This site on a SET domain-containing protein from Sinimarinibacterium sp. CAU 1509 poses a mixed chemical problem. A helical stretch presents an isoleucine and a leucine, while nearby loops and a strand carry acidic side chains, so a binder meets both grease and negative charge.

The target sequence is: MQEHVPGSVPMLHIAHHVRASAIAGVGLFSSEFVPAGSVIYTCDPRTTRIIADAEIASYPLQVRDSILRYCYRGRGIHRLSGAYYFCIDDARFFNHSDTPNCLWQEDRECYIAVGDIAAGTELTCDYFDFNEPEDIPYLRAPRVAA

The starting design, an 86-residue minibinder, is: GKLVKLLRSKSGLVEIYAIRDANGKPIHKIIGYFYRDGDTRRKEFNLDIKDPEVRRELRKWLKLKLKNDPEFYEEVVKAVEELASQ

This is the structural model for those sequences.
């Protein structure tokens, strides 16, 4: 008899749900209390598909636009590897915050809770953890000289 | 091109491969596999090391990932620079 170990699908480690967000569109919400420092999400190749540039370019525009809405390009070395990253789970619904409650740990490749998170709270992250500024210009537009 | 194992860390948790053409000449690409201790996950890069920006970002990332194995970090960086110069 084999029991599936909790966290053996290592993307989102907590009970969660999606619904309309006060920040933008659909958001990701905790369905449970999450203590500070808990691992919320682990980046894992089993649930994050890597889509080559050539494959993206091969899709009809409408399909391409749909896929690209939920992809990220990576930052630093990850961006230079030339791929699009697509979460197949609900992690793709993380919204951005300048004061996120999930903090990226590059060496561990995971998001941890910054503080205690009450059930029903929207989970947010800093999109600059996994995108270069030119890929998300709508968040940090250049200041216009007066 | 074919993978030729370039370097393997003493722990066996990190392996770096060079890509070579049919004549054994480097294509200036590497693939890195990073296994976590107690976990069989691996991460694959496909990187064009002729690009200096790629090498700079790779060094930054490797310094973080290999922070507990600085001797291997230096070995990998040296191998990457040598391959890029070919």
């Amino acid at each position: 008899m084999q029991e599936h170990v909790p966290g053996s699908v290592p993307m989102l480690h907590i009970a969660h749900h999606v619904r309309a967000s006060a920040i933008a569109g659909v958001g990701l919400f905790s369905s449970e209390f999450v203590p500070a420092g808990s691992v919320i999400y682990t980046c894992d190749p089993r649930t994050t598909r890597i889509i080559a540039d050539a494959e993206i370019a091969s899709y009809p525009l409408q399909v391409r636009d749909s896929i690209l809405r939920y992809c990220y390009r990576g930052r630093g070395i990850h961006r230079l590897s030339g791929a699009y990253y697509f979460c197949i789970d609900d992690a793709r619904f993380f919204n951005h915050s300048d004061t996120p409650n999930c903090l990226w740990q590059e060496d561990r490749e995971c998001y941890i809770a910054v503080g205690d998170i009450a059930a029903g709270t929207e989970l947010t992250c800093d999109y600059f953890d996994f995108n270069e500024p030119e890929d998300i210009p709508y968040l940090r537009a250049p200041r216009v000289a007066a | 091109g074919k993978l030729v194992k370039l370097l393997r860390s003493k722990s066996g948790l990190v392996e770096i491969y060079a890509i070579r053409d049919a004549n054994g000449k480097p294509i200036h690409k590497i693939i890195g596999y990073f296994y976590r201790d107690g976990d069989t996950r691996r991460k694959e890069f496909n990187l064009d090391i002729k690009d200096p920006e790629v090498r700079r970002e790779l060094r930054k990332w490797l310094k973080l990932k290999l922070k507990n194995d600085p001797e291997f970090y230096e070995e990998v960086v040296k191998a990457v620079e040598e391959l890029a110069s070919q």

Every structure and outcome here comes from computation, and no affinity has been measured. Mutations are always in the binder, and each is made on the baseline, the best design so far.

At the start, the binder's fourth strand lays Phe45 and Leu47 against target Ile77, while Asn46 makes a backbone hydrogen bond to target Ser81. The binder's first helix adds Leu58 and Trp61 around Ile77, and its Lys65 and the following loop's Lys67 form salt bridges with target Glu109 and Asp107, respectively.

In the first round, Leu47Met is predicted to leave the binder holding the target far less tightly. Leu47 rests on target Ile77, Leu80 and Ser81, and with methionine no reliable bound arrangement emerges. Both side chains are hydrophobic, which suggests that leucine's branched shape fits this patch better than a longer, more flexible chain.

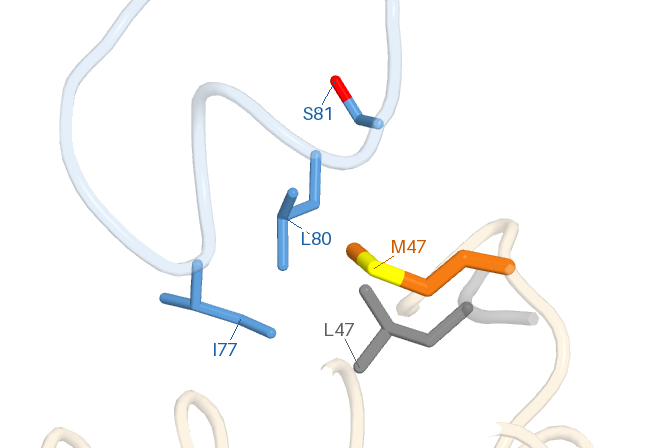
Leu47Met beside target Ile77, Leu80 and Ser81, with the old side chain in gray, the new one in orange and target residues in blue. Each close-up shows one of several predicted models, with close polar atoms joined by dashes; the description keeps to bonds found in a majority of the models.

Variant Leu58Glu is classed as sharply lowering predicted affinity. Leu58 reaches from the helix to target Ile77, and the glutamate variant cannot be placed on the target with confidence. A carboxylate would probably pay heavily for giving up water beside that hydrocarbon.

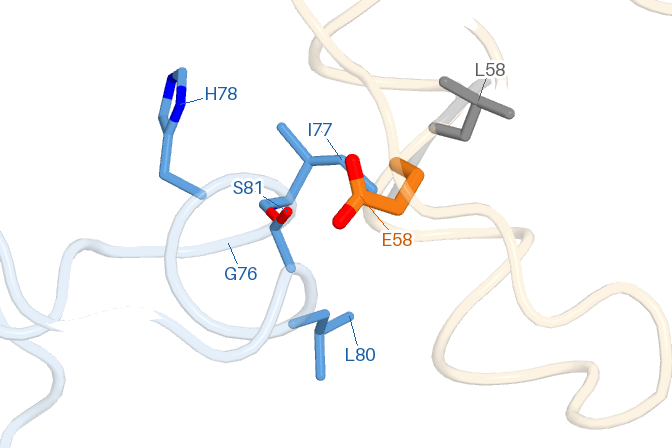
Leu58Glu laid onto the earlier design's pose, with target Gly76, Ile77, His78, Leu80 and Ser81.

For Leu58Ile, the expected outcome is a binder much looser than the baseline. Where leucine meets target Ile77, its isomer yields no convincing complex. Isoleucine branches closer to the backbone and suits helices less well, so shape appears to matter here along with hydrophobicity.

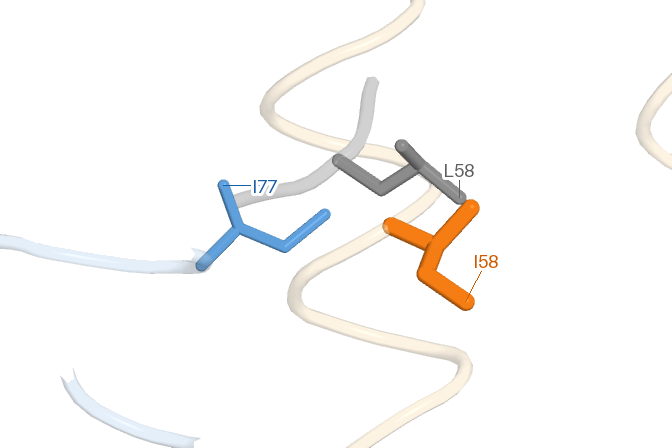
Leu58Ile with target Ile77.

The computed verdict on Glu44Pro is a large gain. Glu44, on the fourth strand, has no lasting target contact, and proline only grazes Ser81. Elsewhere, binder Lys43 settles against target Ile50 and Tyr85, while Trp61 loses contact with target His78. Proline may restrain the backbone in a useful shape, and removing an acid may help near an acidic surface. The mutation joins the baseline.

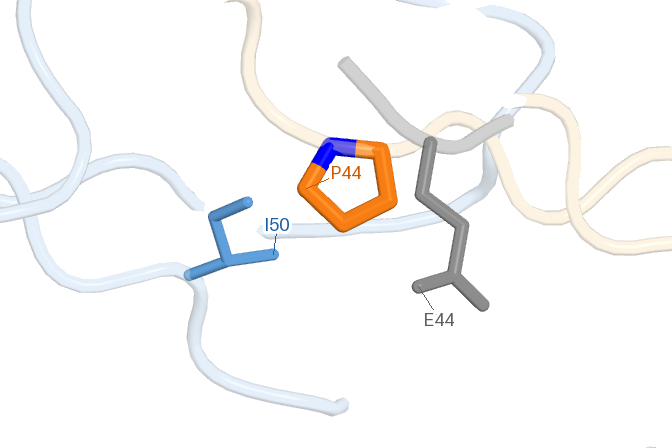
Glu44Pro with target Ile50.

Once Trp61Phe is introduced, the design becomes a much weaker binder in the prediction. Trp61 lies against target Ile77, and the phenylalanine variant has no dependable placement. The smaller ring presumably cannot fill the space that the indole occupies.

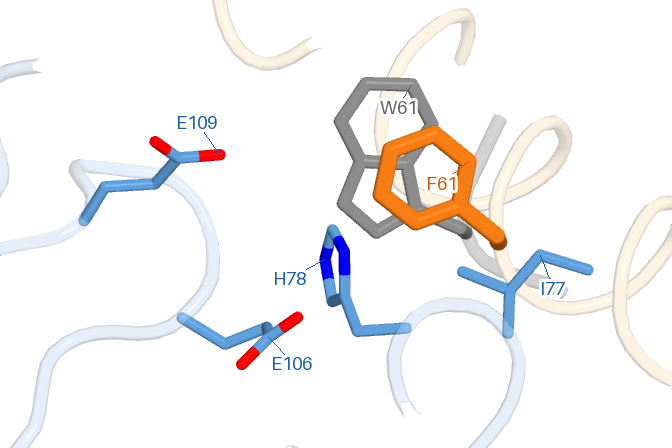
Trp61Phe with target Ile77, His78, Glu106 and Glu109.

Lys43Glu is expected to leave binding about as tight as before. The strand residue gives up target Ile50 and Tyr85 and brings a negative charge near Glu109, and binder Lys65 loses its hydrogen bond to the backbone of target Asp107. In exchange, binder Asp39 forms a salt bridge with target Arg46, and Pro44 meets target Ile50. These changes may cancel out, and the baseline keeps its lysine.

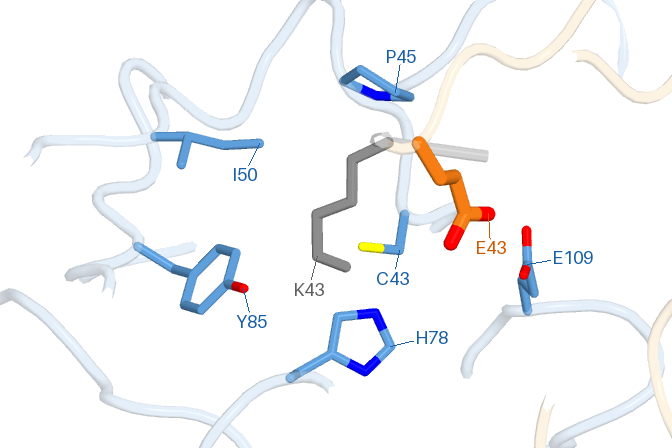
Lys43Glu with target Cys43, Pro45, Ile50, His78, Tyr85 and Glu109.

Variant Arg41Ile is modelled as strongly affinity-lowering. Arg41, in a binder loop, touches target Val9 and pairs with Asp44, although it sits near the target's positive Arg46. Isoleucine instead leans on target Pro45 and Arg46, and binder Arg36 takes over the salt bridge. Binder Lys43 loses target Ile50 and Tyr85, and Phe45 loses target His78, so the new contacts seem to come at the strand's expense.

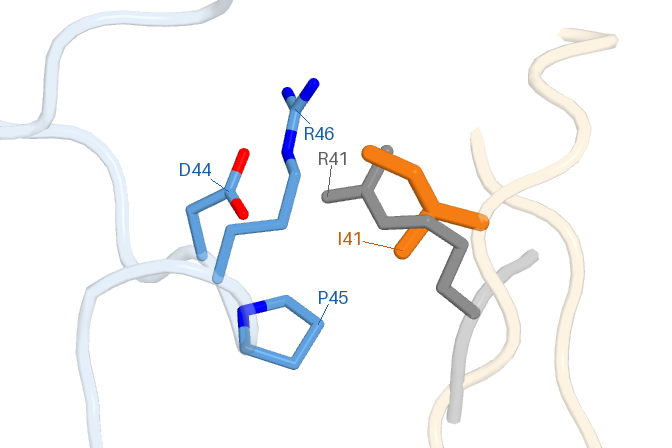
Arg41Ile with target Asp44, Pro45 and Arg46, the old binder laid onto the new pose.

For Gly38Trp, the prediction is much looser binding than the baseline's. This loop glycine has no regular partner, whereas tryptophan reaches target Thr42. Binder Arg41 and Leu47 gain contacts too, but Phe45 parts from target His78, Glu57 from target Ile77, and Lys65 from the backbone of target Asp107. The added bulk may distort the loop and disturb the wider fit.

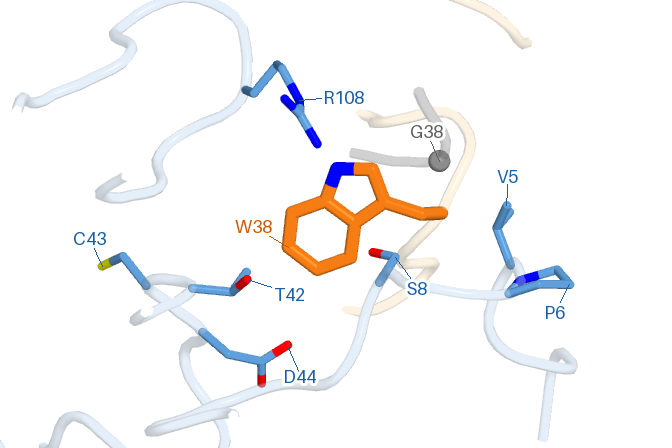
Gly38Trp with target Val5, Pro6, Ser8, Thr42, Cys43, Asp44 and Arg108.

Gly38Lys comes next, and the computed verdict is a large loss. Although glycine has no steady contact to lose, the lysine variant finds no credible bound position. Since such different side chains both fare badly, the loop probably depends on glycine's small size or backbone freedom.

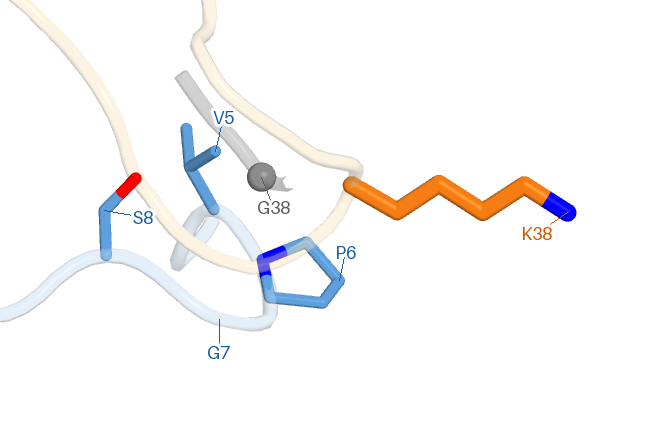
Gly38Lys laid onto the earlier design's pose, with target Val5, Pro6, Gly7 and Ser8.

With Lys43His in place, the design is predicted to become a tighter binder. Histidine drops the lysine's contacts with target Ile50 and Tyr85 and merely brushes Glu109. Binder Arg41, however, now lies against target Thr42 and hydrogen-bonds to the backbones of Arg108 and Glu109. The benefit looks indirect, with histidine perhaps letting the arginine seat better. The baseline now carries Glu44Pro + Lys43His.

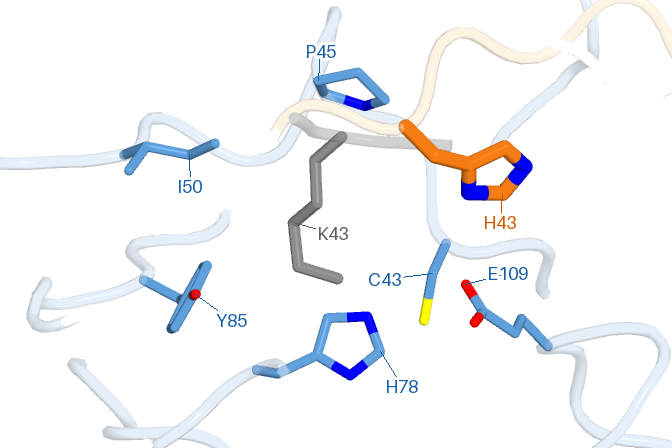
Lys43His with target Cys43, Pro45, Ile50, His78, Tyr85 and Glu109.

Asp51Leu is expected to leave the binder holding the target less tightly. Neither residue at this loop position keeps contact with the target. Binder Arg36 trades its salt bridge with target Asp107 for a hydrogen bond to that residue's backbone, but the contacts do not explain how the mutation causes this.

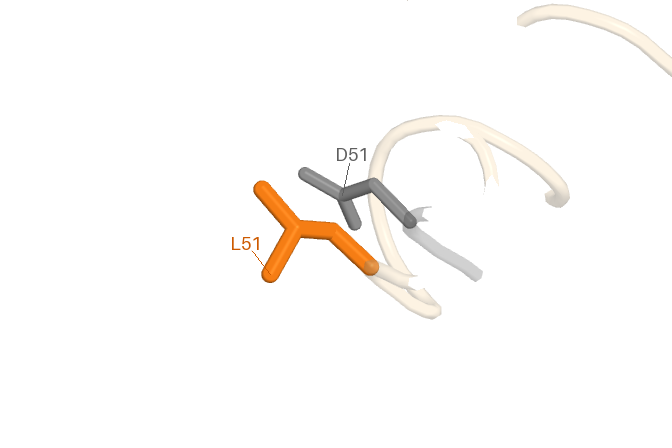
Asp51Leu, with no target residue close enough to be drawn.

Variant Tyr33Phe is classed as greatly lowering predicted affinity. Neither ring, on the third strand, steadily engages the target, yet the binder shifts. Despite new contacts from Leu47 and Lys65, its Arg36 loses the bridge to target Asp107, and Arg41 loses target Thr42 and the Glu109 backbone. The tyrosine hydroxyl may help organize the loop carrying these arginines.

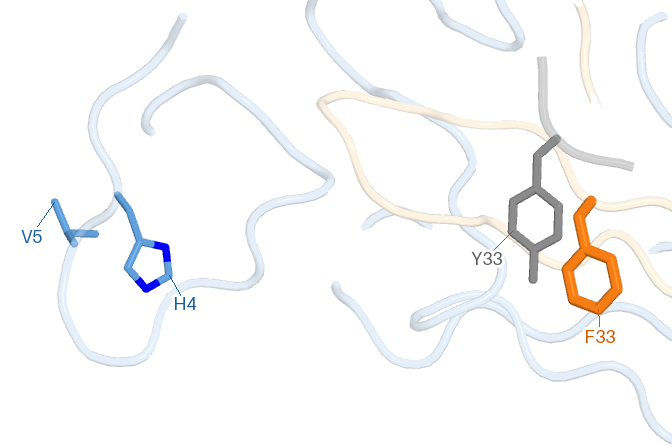
Tyr33Phe with target His4 and Val5.

For Leu58Tyr, the modelled outcome is a binder far looser than the baseline. Replacing the leucine that meets target Ile77 again leaves no trustworthy complex. Together with the glutamate and isoleucine results, this suggests a snug space that tolerates little change in charge, branching or size.

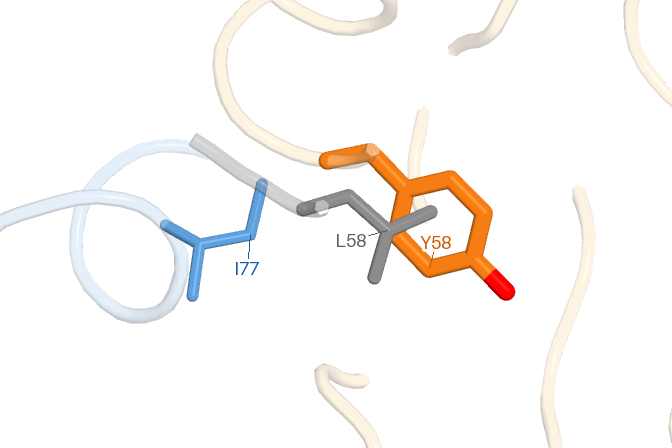
Leu58Tyr with target Ile77.

The predicted verdict on Arg41Glu is a loss. In this baseline, arginine lies against target Thr42 and Asp44 and hydrogen-bonds to the backbones of Cys43, Arg108 and Glu109. Glutamate cannot donate those bonds and brings a like charge near target Glu109. The binder shifts, its Trp61 trades a hydrogen bond to Glu109 for contact with target His78, and its Arg36 and Lys67 lose their bridges to target Asp107.

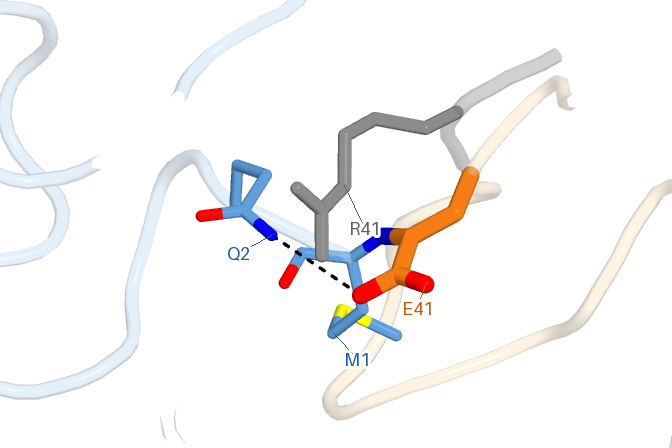
Arg41Glu with target Met1 and Gln2, the old binder laid onto the new pose.

Once Tyr33Gln is introduced, computed binding becomes much weaker. Glutamine, like tyrosine, has no steady target partner. Binder His43 and Lys65 gain contacts, but Arg36 loses its bridge to target Asp107, and Arg41 and Trp61 lose their hydrogen bonds to target Glu109. Neither a polar group nor a ring alone seems able to replace tyrosine.

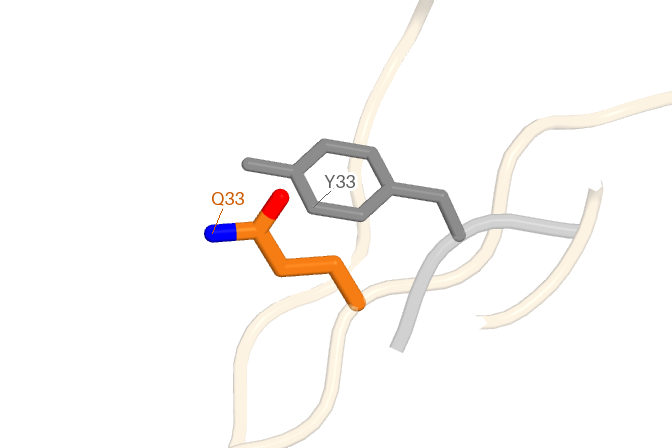
Tyr33Gln, with the old binder laid onto the new pose and no target residue near enough to draw.

Trp61Phe, tried again on the present baseline, is predicted to leave binding far less tight. Phenylalanine still reaches target Ile77 but lacks the indole NH that now bonds to Glu109. Binder Arg36 loses target Asp107, and Arg41 trades target Thr42 and the Arg108 backbone for Pro45. Across both rounds, the indole's size probably matters, with its hydrogen bond an added benefit here.

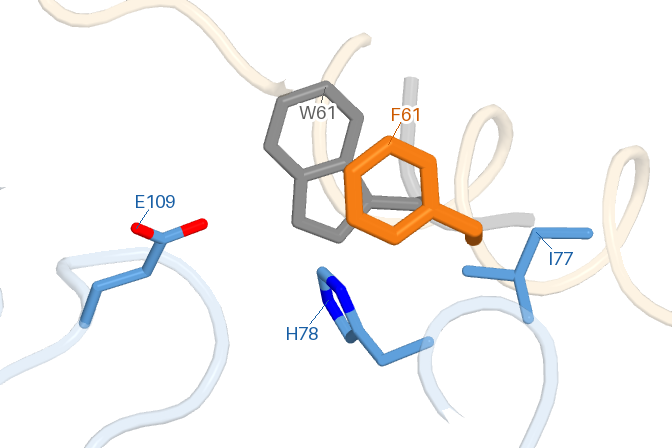
Trp61Phe with target Ile77, His78 and Glu109.

Variant Glu57Arg is modelled as sharply affinity-lowering. Arginine keeps this helix position's contacts with target Gly76, Ile77 and Leu80 and adds a salt bridge to Glu132. However, binder Asn46 loses its backbone hydrogen bond to target Ser81, Leu47 trades Ser81 for Leu80, and binder Glu53 loses Leu80. The new ion pair apparently cannot make up for the displaced strand contacts.

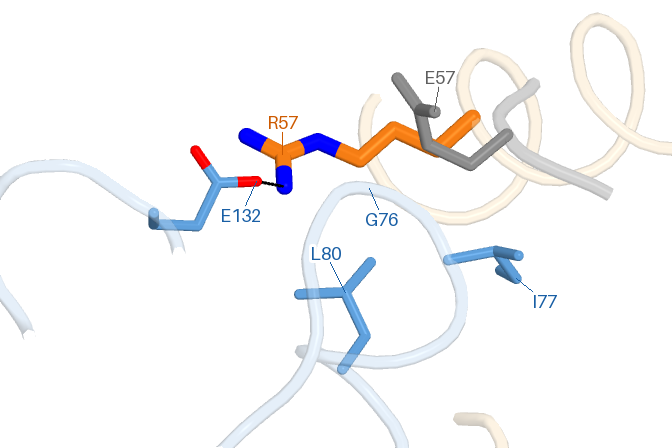
Glu57Arg with target Gly76, Ile77, Leu80 and Glu132.

For Arg41Val, the expected outcome is much looser binding than the baseline's. Valine only skims target Pro45 and cannot supply arginine's hydrogen bonds to the target backbone. The binder shifts, separating Arg36 from target Asp107 and Phe45 from target Ile77 and His78. All the replacements tried here point to a need for arginine's reach and donor groups.

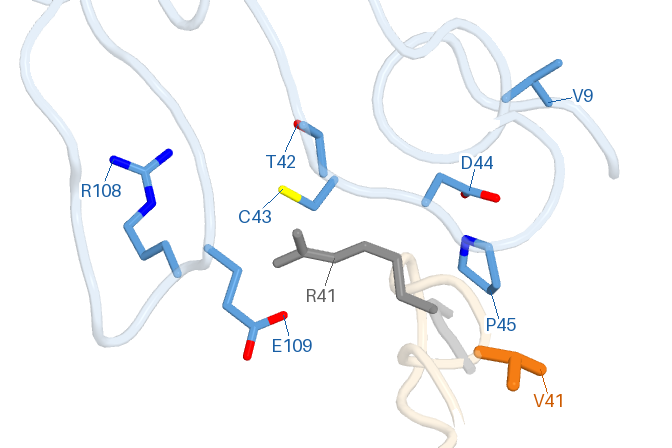
Arg41Val with target Val9, Thr42, Cys43, Asp44, Pro45, Arg108 and Glu109.

The best design overall is Glu44Pro + Lys43His, which has a confidently modelled interface and is predicted to bind far better than the start.

Its sequence is: GKLVKLLRSKSGLVEIYAIRDANGKPIHKIIGYFYRDGDTRRHPFNLDIKDPEVRRELRKWLKLKLKNDPEFYEEVVKAVEELASQ

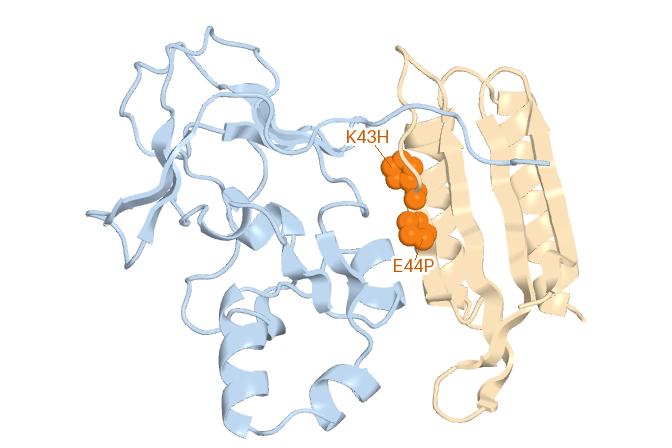
The whole final complex, with the target in pale blue, the binder in pale orange and the Glu44Pro + Lys43His side chains as orange spheres.

The predictions favor a binder that fits closely around target Ile77, using Phe45, Leu47, Leu58 and Trp61, with Glu53, Val54 and Glu57 covering target Leu80 and Asn46 hydrogen-bonded through the backbone to target Ser81. Shape appears critical, since even conservative replacements at binder positions 47, 58 and 61 fare badly.

On the acidic side, they favor positive charges and hydrogen-bond donors. Binder Arg41 reaches the target backbone at Cys43, Arg108 and Glu109, binder Arg36 and Lys67 pair with target Asp107, and binder Lys65 and Trp61 engage target Glu109. Proline at binder position 44 and histidine at 43 seem to help largely by positioning their neighbors, although Pro44 also rests on target Pro45 and Ile50 in the final design.

The predictions argue against an acidic or short hydrophobic residue at binder position 41, and against gaining a salt bridge at position 57 at the cost of the strand's hold on target Ser81. They also favor keeping binder Tyr33, Gly38 and Asp51, which make no steady target contact yet tolerate none of the replacements tried.